Designing a minibinder against a DUF4258 domain-containing protein

The target is a DUF4258 domain-containing protein from Pseudonocardiaceae: MQVIYSGHAKRRMRQRGITDSDVRACLGNPQLRIVSGESTVYQGGVGSRTLKVMVASDRDTDAMKFVITTVWRGDDDDD

The starting design is a 73-residue minibinder: SEKLRELAEKLAELAEKAKGASPEEIDEIEKEVEKLRDEGIKEFYEANEEDIKNFVKQYNEARRILRYLRKLQ

The two are predicted to dock like this:
């Protein structure tokens, strides 16, 4: 699985202490996958927390995931 | 980014071209789609979210069309 990040996603990951490994763990073993318009939100366990990862135009088994943003579940986020 | 919007438009054109393409032409179109993908990713650092979403939409649609057409071969 290849993961590509927007500049916005990278900035949010730095701000929120989210690593590439955290994102890959969420995407690789999600608890929930919610399609909303042109985006899909993955929720998955990372340690004792749950991560939310928003992926653009995700349609099933695409090998490449384009991450638009990410946030820990429970943290309020403007994006 | 005007570049990213331009690349997305080219991807949409390639997806349409693929629908009437021979197997050899499909191979060429897939190479061009991959080239445009790589060019677009270089734009992602500074591009706004709407342009990225549109580009990825067009790329994934082109990939899905090419995958479908290869199954028919």
């Amino acid at each position: 699985m290849q993961v590509i990040y927007s500049g916005h996603a990278k900035r949010r990951m730095r701000q929120r202490g989210i690593t590439d490994s955290d994102v890959r763990a969420c995407l690789g073993n999600p608890q929930l996958r919610i399609v909303s318009g042109e985006s899909t939100v993955y929720q998955g366990g990372v340690g004792s927390r749950t991560l939310k990862v928003m992926v653009a135009s995700d349609r099933d088994t695409d090998a490449m995931k384009f991450v638009i943003t990410t946030v820990w579940r429970g943290d309020d986020d403007d994006d | 980014s005007e570049k990213l919007r331009e690349l997305a438009e080219k991807l949409a054109e390639l997806a349409e071209k693929a629908k009437g393409a021979s197997p050899e032409e499909i191979d060429e179109i897939e190479k061009e789609v991959e080239k445009l993908r790589d060019e677009g990713i270089k734009e992602f650092y500074e591009a706004n979210e709407e342009d990225i979403k549109n580009f990825v939409k067009q790329y994934n649609e082109a990939r899905r069309i090419l995958r479908y057409l290869r199954k028919l071969q």

All the structures and binding effects that follow are predicted by computation, and none has been measured.

The site centres on a hydrophobic patch on the target's strands, made of I4, A56, M64, F66 and I68. Bordering it are G7, in a helix, and the charged loop residues E38, R59 and D62. The binder lays its second and third helices across this surface. We compare each mutant with the parent, meaning the best design so far.

Can you tell me whether R37M/Y45Q improves or worsens binding? It is predicted to worsen it greatly. In the parent's second helix, R37 rests against target M64, while Y45 only grazes target G7 and R11. The mutant cannot be placed reliably on the target, so we have no new contacts to inspect and cannot say which substitution is responsible.

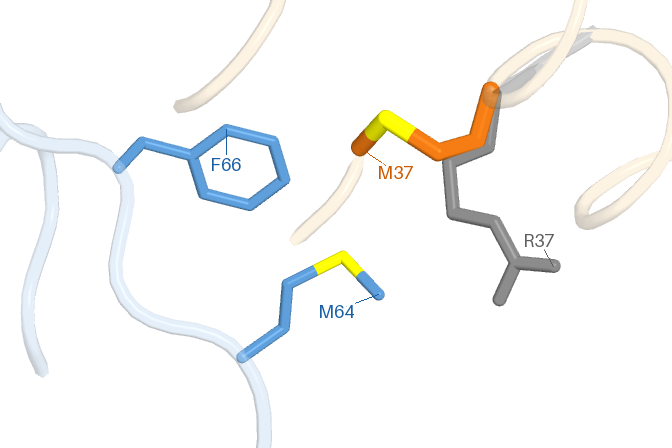
R37M overlaid on the parent's pose, with the old side chain in gray, the new one in orange and target M64 and F66 in blue. Throughout, dashed lines are the polar contacts of just the one model drawn; the text follows the consensus of the predictions, so the two can differ.

Is the binder improved by F44W/V56F? It appears not; predicted binding is far worse. Binder F44, in the second helix, lies against target I4, S6 and F66, and its backbone hydrogen bonds to that of target G7. Binder V56, in the third helix, meets target A56 and F66. Both replacements are larger, and the mutant finds no convincing fit, perhaps because they crowd the patch.

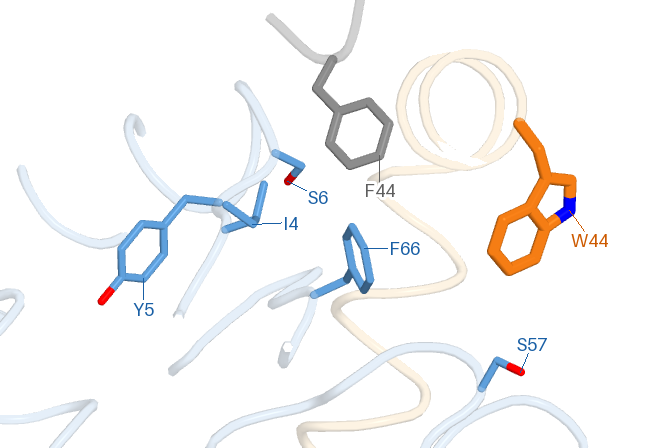
F44W overlaid on the parent's pose, with target I4, S6 and F66.

True or false: with K53L/R64D, the binder no longer binds as well as the parent. False; it is predicted to bind better. Both positions are in the third helix. Where K53 touched only target I68, leucine also reaches target E38 and A56. Binder R64 formed a salt bridge with target D62 but sat beside the positive target R59, and aspartate now pairs with R59 instead. Elsewhere, binder R63 takes up the bridge to D62, and binder Y45 settles against target G7. Better packing, better charge matching or both may explain the gain. This mutant becomes the parent.

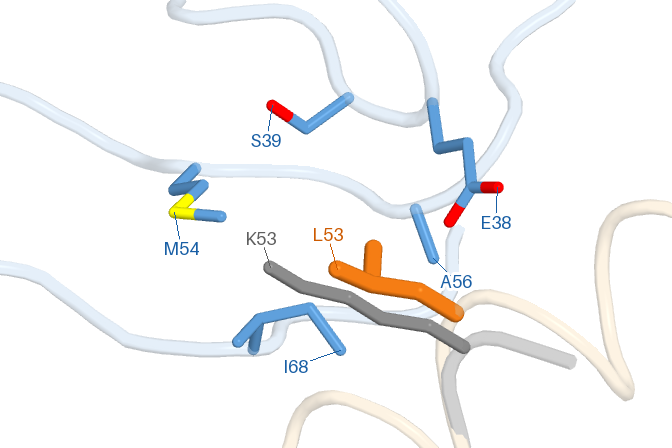
K53L with target E38, A56 and I68.

Assume L53A were introduced. Is binding predicted to drop? Yes, and steeply. Alanine is too short to span target E38, A56 and I68 as leucine does, and no dependable complex emerges. Since this is the only substitution, we can infer that position 53 needs a side chain with some reach.

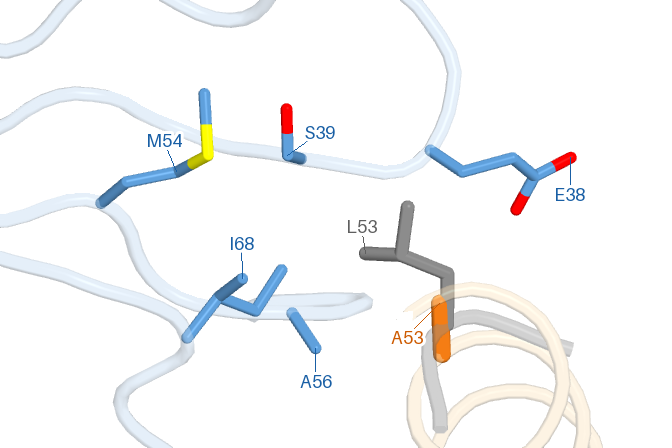
L53A with target E38, A56 and I68.

Does I41A leave binding unchanged? No, predicted binding goes far down. Binder I41 extends from the second helix onto target I4 and F66, and with alanine there the binder has no clear seat. The isoleucine probably supplies essential hydrophobic cover for these strand residues.

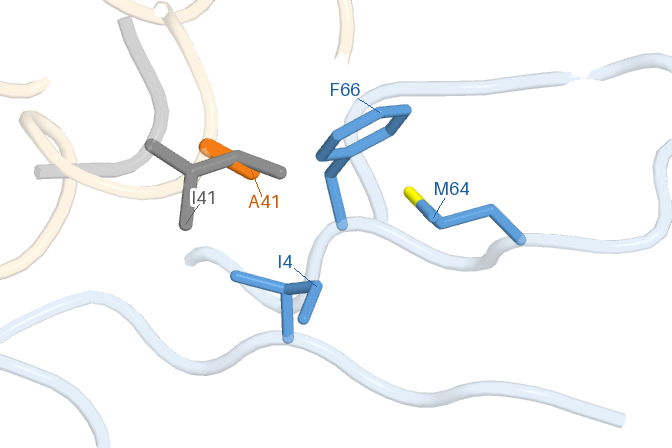
I41A with target I4, M64 and F66.

Does R37I/D64R improve or worsen binding? It worsens it severely in the prediction, leaving the binder's placement uncertain. The parent has R37 on target M64 and D64 in a salt bridge with target R59. Arginine at 64 would turn that attraction into repulsion, a plausible cause, although this pair does not isolate it.

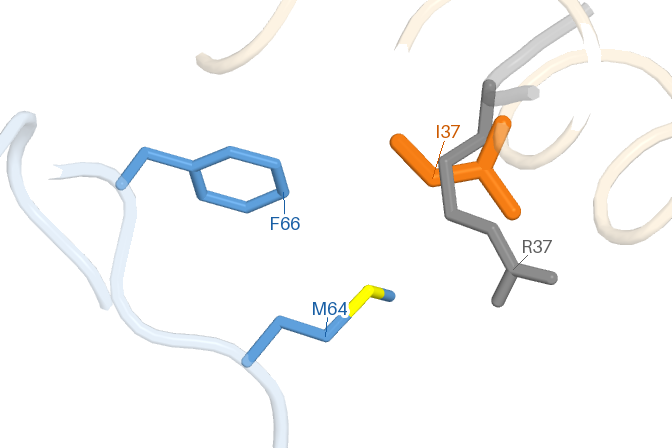
R37I with target M64 and F66.

Is the binder improved by Y45W/E61W? It appears not; modelled binding is much weaker. Binder Y45 sits against target G7, and E61, in the third helix, just brushes target R59. With tryptophans at both, no trustworthy arrangement is found. The large rings may be hard to accommodate, and losing a negative charge near R59 may add to the cost.

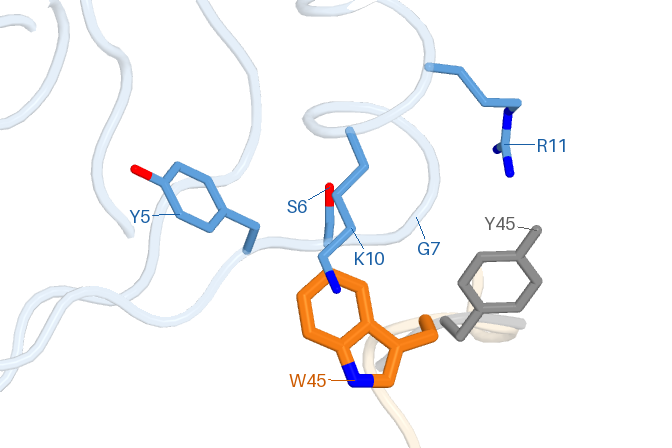
Y45W overlaid on the parent's pose, with target G7, K10 and R11.

True or false: L53E/N60L binds less well than the parent. True, it is predicted to bind far less well. Glutamate puts a charge where L53 meets target A56 and I68, right beside the negative target E38. Further along the third helix, leucine lacks the amide with which N60 hydrogen bonds to the backbone of target S57. Either change could explain why the mutant has no well-defined position.

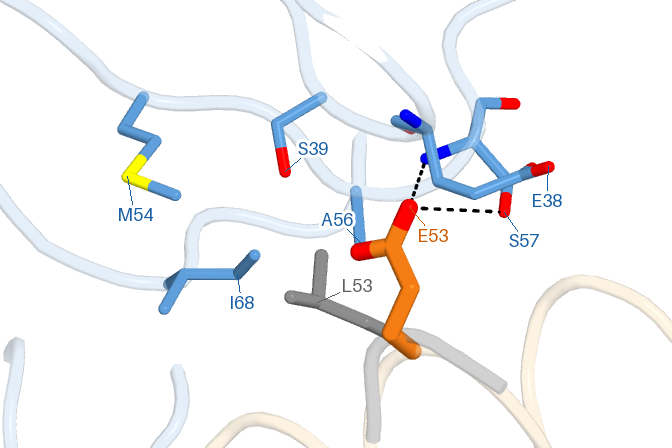
L53E with target E38, A56, S57 and I68.

Suppose we introduce E49F/D64E. Is binding predicted to drop? Yes, it is. Binder E49, in the third helix, contacts target I68, and phenylalanine keeps that contact while adding target H8. Glutamate at 64 preserves the salt bridge with target R59. These contacts do not explain the loss, but they remind us that touching more of the target need not help.

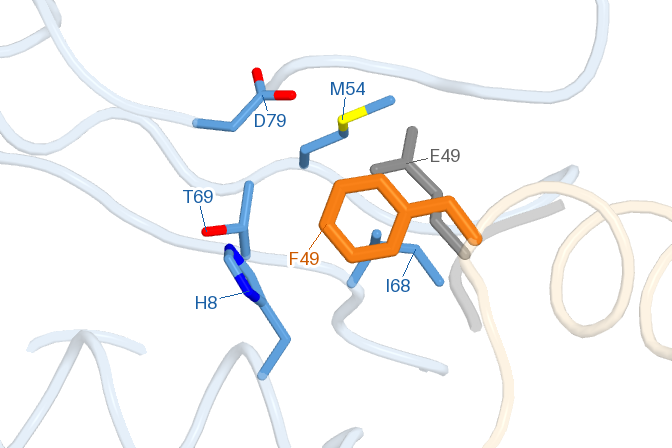
E49F with target H8, M54 and I68.

Does F44L/Y45F leave binding unchanged? No, computed binding falls sharply. In the parent, F44 covers target I4 and F66, while its backbone and the neighbouring Y45 both engage target G7. The substitutions look mild, removing a ring at 44 and a hydroxyl at 45, yet the mutant docks in no reliable way. This corner may be sensitive to exact shape or to the hydroxyl, and we cannot separate the two.

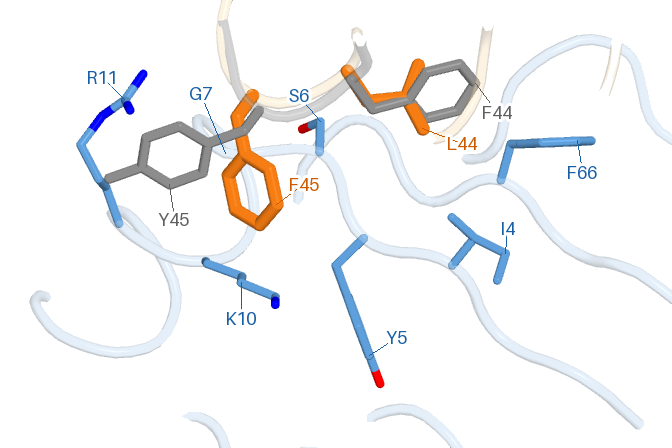
F44L/Y45F with target I4, G7, K10 and F66.

Can you tell me whether R37I/F44V improves or worsens binding? It is predicted to improve it greatly. Isoleucine at 37 keeps the contact with target M64, offering a nonpolar partner to the methionine. Valine at 44 still meets target I4 and F66 and also touches S6. The backbone hydrogen bond to target G7 passes from binder residue 44 to Y45, which now reaches target K10 too, and binder Y59 shifts from target F66 to M64. The compact valine may let the second helix sit more snugly, though the gain belongs to the pair. Both substitutions are carried into the new parent.

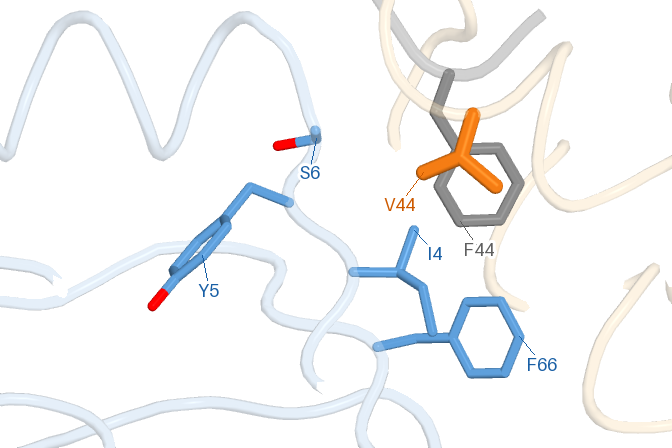
F44V with target I4, S6 and F66.

Is this binder improved by I52F? It appears not; predicted binding worsens. In the third helix, I52 leans on target I68, whereas phenylalanine contacts target S6 and F66. Binder I41 and V44 both lose F66, and Y45 loses its backbone bond to target G7. Binder Y59 regains F66, but R63 comes near the like-charged target R59. The ring seems to win its place by displacing the second helix.

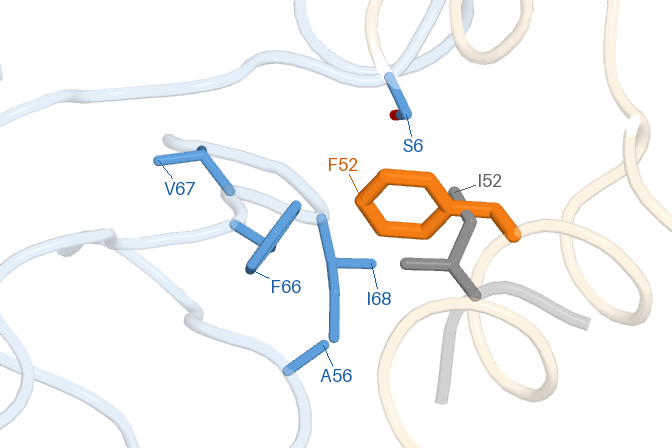
I52F with target S6, F66 and I68.

True or false: with R67N, the binder no longer binds as well as the parent. False; it is expected to bind about as well. In the parent, R67 lies late in the third helix, close to the positive target R59. Asparagine removes that pairing but makes no lasting contact, which suggests that the repulsion costs little. We keep the parent.

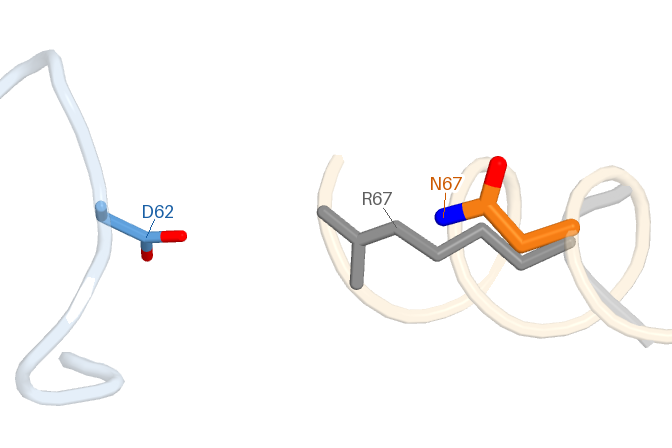
R67N with target D62.

Assume L53W/K57Y were introduced. Is binding predicted to drop? Yes, it is predicted to drop. Tryptophan lies against target E38 and hydrogen bonds to its backbone, but gives up leucine's contacts with target A56 and I68. One turn along, tyrosine loses the salt bridge that K57 made to E38. Binder F55 now touches target F66 and binder E61 pairs with target R59, but these gains apparently fail to cover the losses.

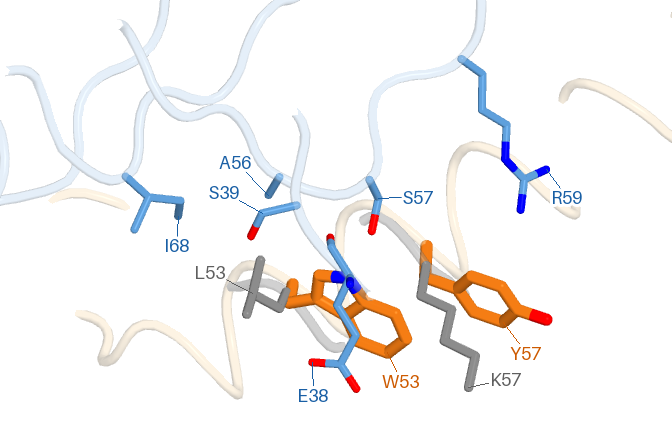
L53W/K57Y with target E38, A56, R59 and I68.

Does V56Q/N60P leave binding unchanged? No, modelled binding goes down a long way, with no credible complex. Glutamine brings a polar group to where V56 meets the nonpolar target A56 and F66. Proline removes the side chain that bonds to the backbone of target S57, and it tends to disrupt helices. Either could be enough.

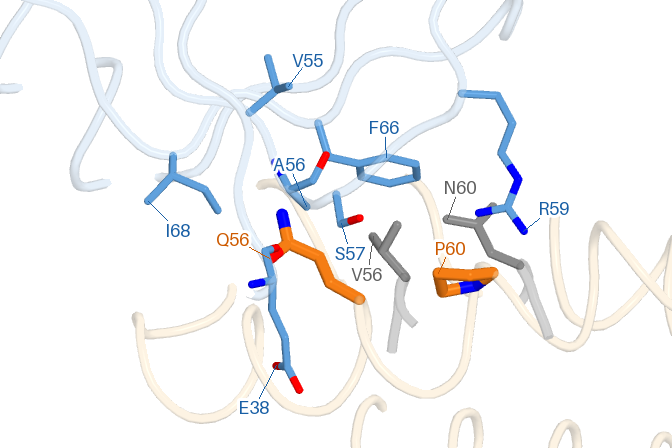
V56Q/N60P overlaid on the parent's pose, with target A56, S57 and F66.

Does I41F/V56M improve or worsen binding? It is predicted to make it far worse. Binder I41 and V56 approach target F66 from different helices, also touching target I4 and A56 respectively. Both replacements are hydrophobic, yet the binder's position becomes uncertain. Shape probably matters here too, as each exchanges a beta-branched side chain for a larger one.

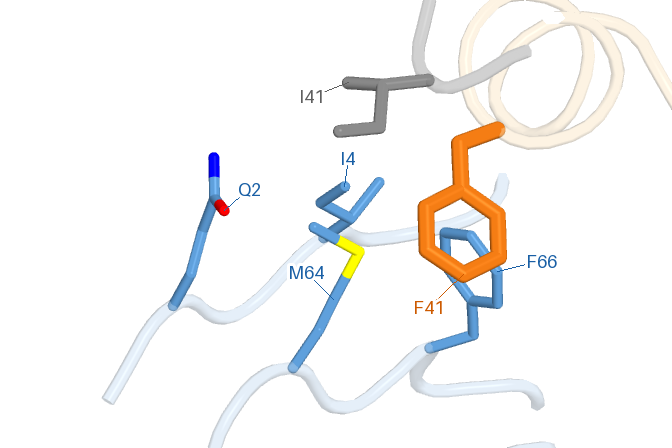
I41F with target I4, M64 and F66.

Is the binder improved by Y59F/R67F? It appears not; predicted binding hardly changes. In the third helix, F59 keeps tyrosine's contact with target M64 and adds F66, which binder F55 also reaches. Position 67 sheds its charge near target R59 and finds no steady partner. Meanwhile, binder I37 loses target M64, and binder R63 loses its bridge to target D62. Gains and losses may cancel, and the parent stays.

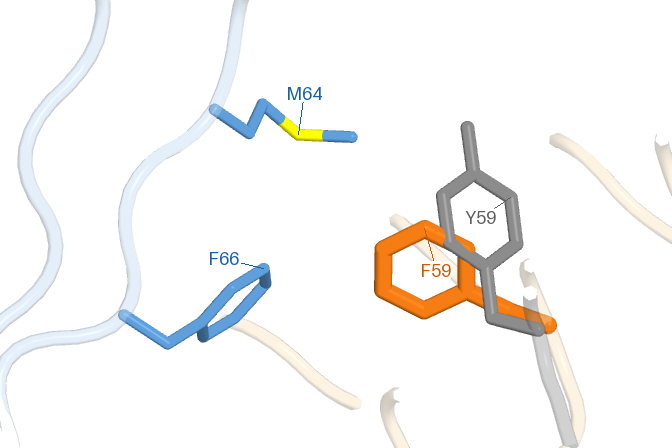
Y59F with target M64 and F66.

True or false: I52D/V56L binds less well than the parent. True, and the predicted loss is large. Aspartate places a charge where I52 meets target I68, while leucine adds bulk where V56 fits against target A56 and F66. The mutant has no settled way of docking, possibly through the cost of burying a charge, through crowding, or both.

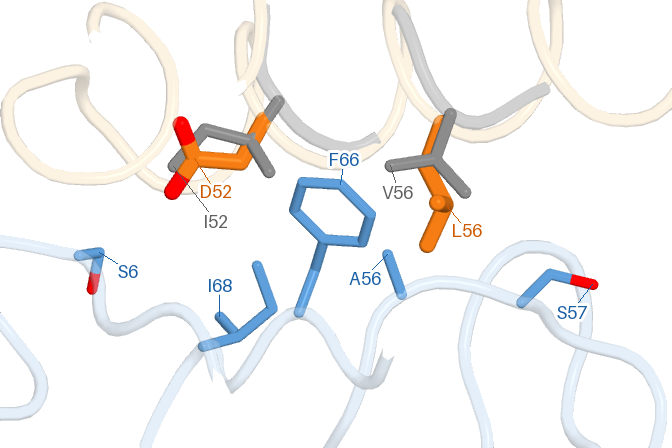
I52D/V56L overlaid on the parent's pose, with target A56, F66 and I68.

Does D64E leave binding unchanged? No, predicted binding goes up. Binder D64 forms a salt bridge with target R59, whereas the longer glutamate holds no persistent contact, so the contacts do not explain the gain. Glutamate generally suits a helix better than aspartate, and it may steady the third helix while keeping the negative charge. This casts suspicion on E49F in the earlier E49F/D64E mutant, although the parent was different then. We keep D64E.

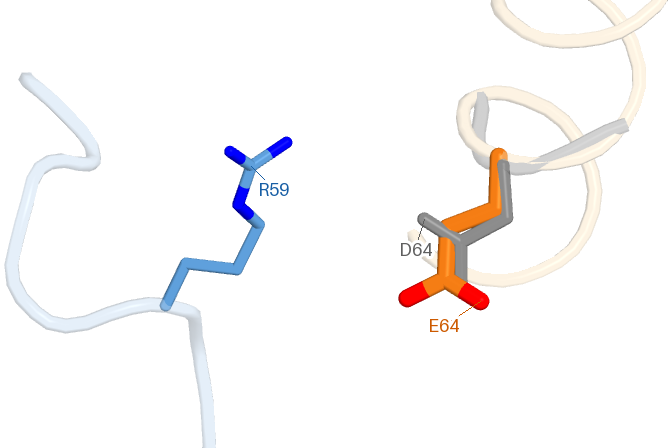
D64E with target R59.

The best design overall therefore carries R37I/F44V/K53L/R64E relative to the start. Its interface is modelled with confidence, and it is predicted to bind far better than the starting design.

Its sequence is: SEKLRELAEKLAELAEKAKGASPEEIDEIEKEVEKLIDEGIKEVYEANEEDILNFVKQYNEAREILRYLRKLQ

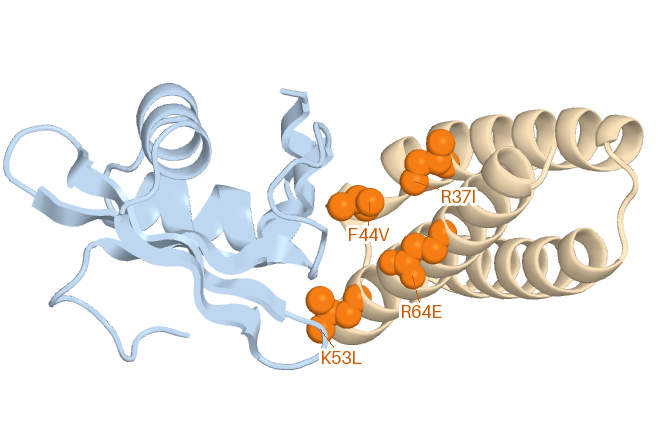
The whole final complex, with the target in pale blue, the binder in pale orange and the side chains that differ from the start as orange spheres.

So what does this target want from a binder? The predictions favor medium-sized aliphatic side chains over its hydrophobic strands: binder I37 on target M64, I41 and V44 on target I4 and F66, I52 on target I68, L53 across target E38, A56 and I68, and V56 on target A56 and F66. Single substitutions make the clearest case for I41, I52 and L53, while the others were changed only in pairs.

Around that core, the favored design keeps Y45 against target G7 and K10, with a backbone hydrogen bond to G7, and E49 against target I68. Binder N60 bonds to the backbone of target S57, and binder K57 and R63 form salt bridges with target E38 and D62 respectively. Binder position 64 does best with glutamate, even without a steady contact, and positions 59 and 67 tolerate the changes tried.

The predictions argue against trimming binder position 41 or 53 to alanine and against phenylalanine at 52. Less directly, the paired substitutions warn against larger side chains at 41 and 56, tryptophan at 44, 45 or 53, acidic residues on the hydrophobic patch, the loss of N60, and arginine at 64 beside target R59.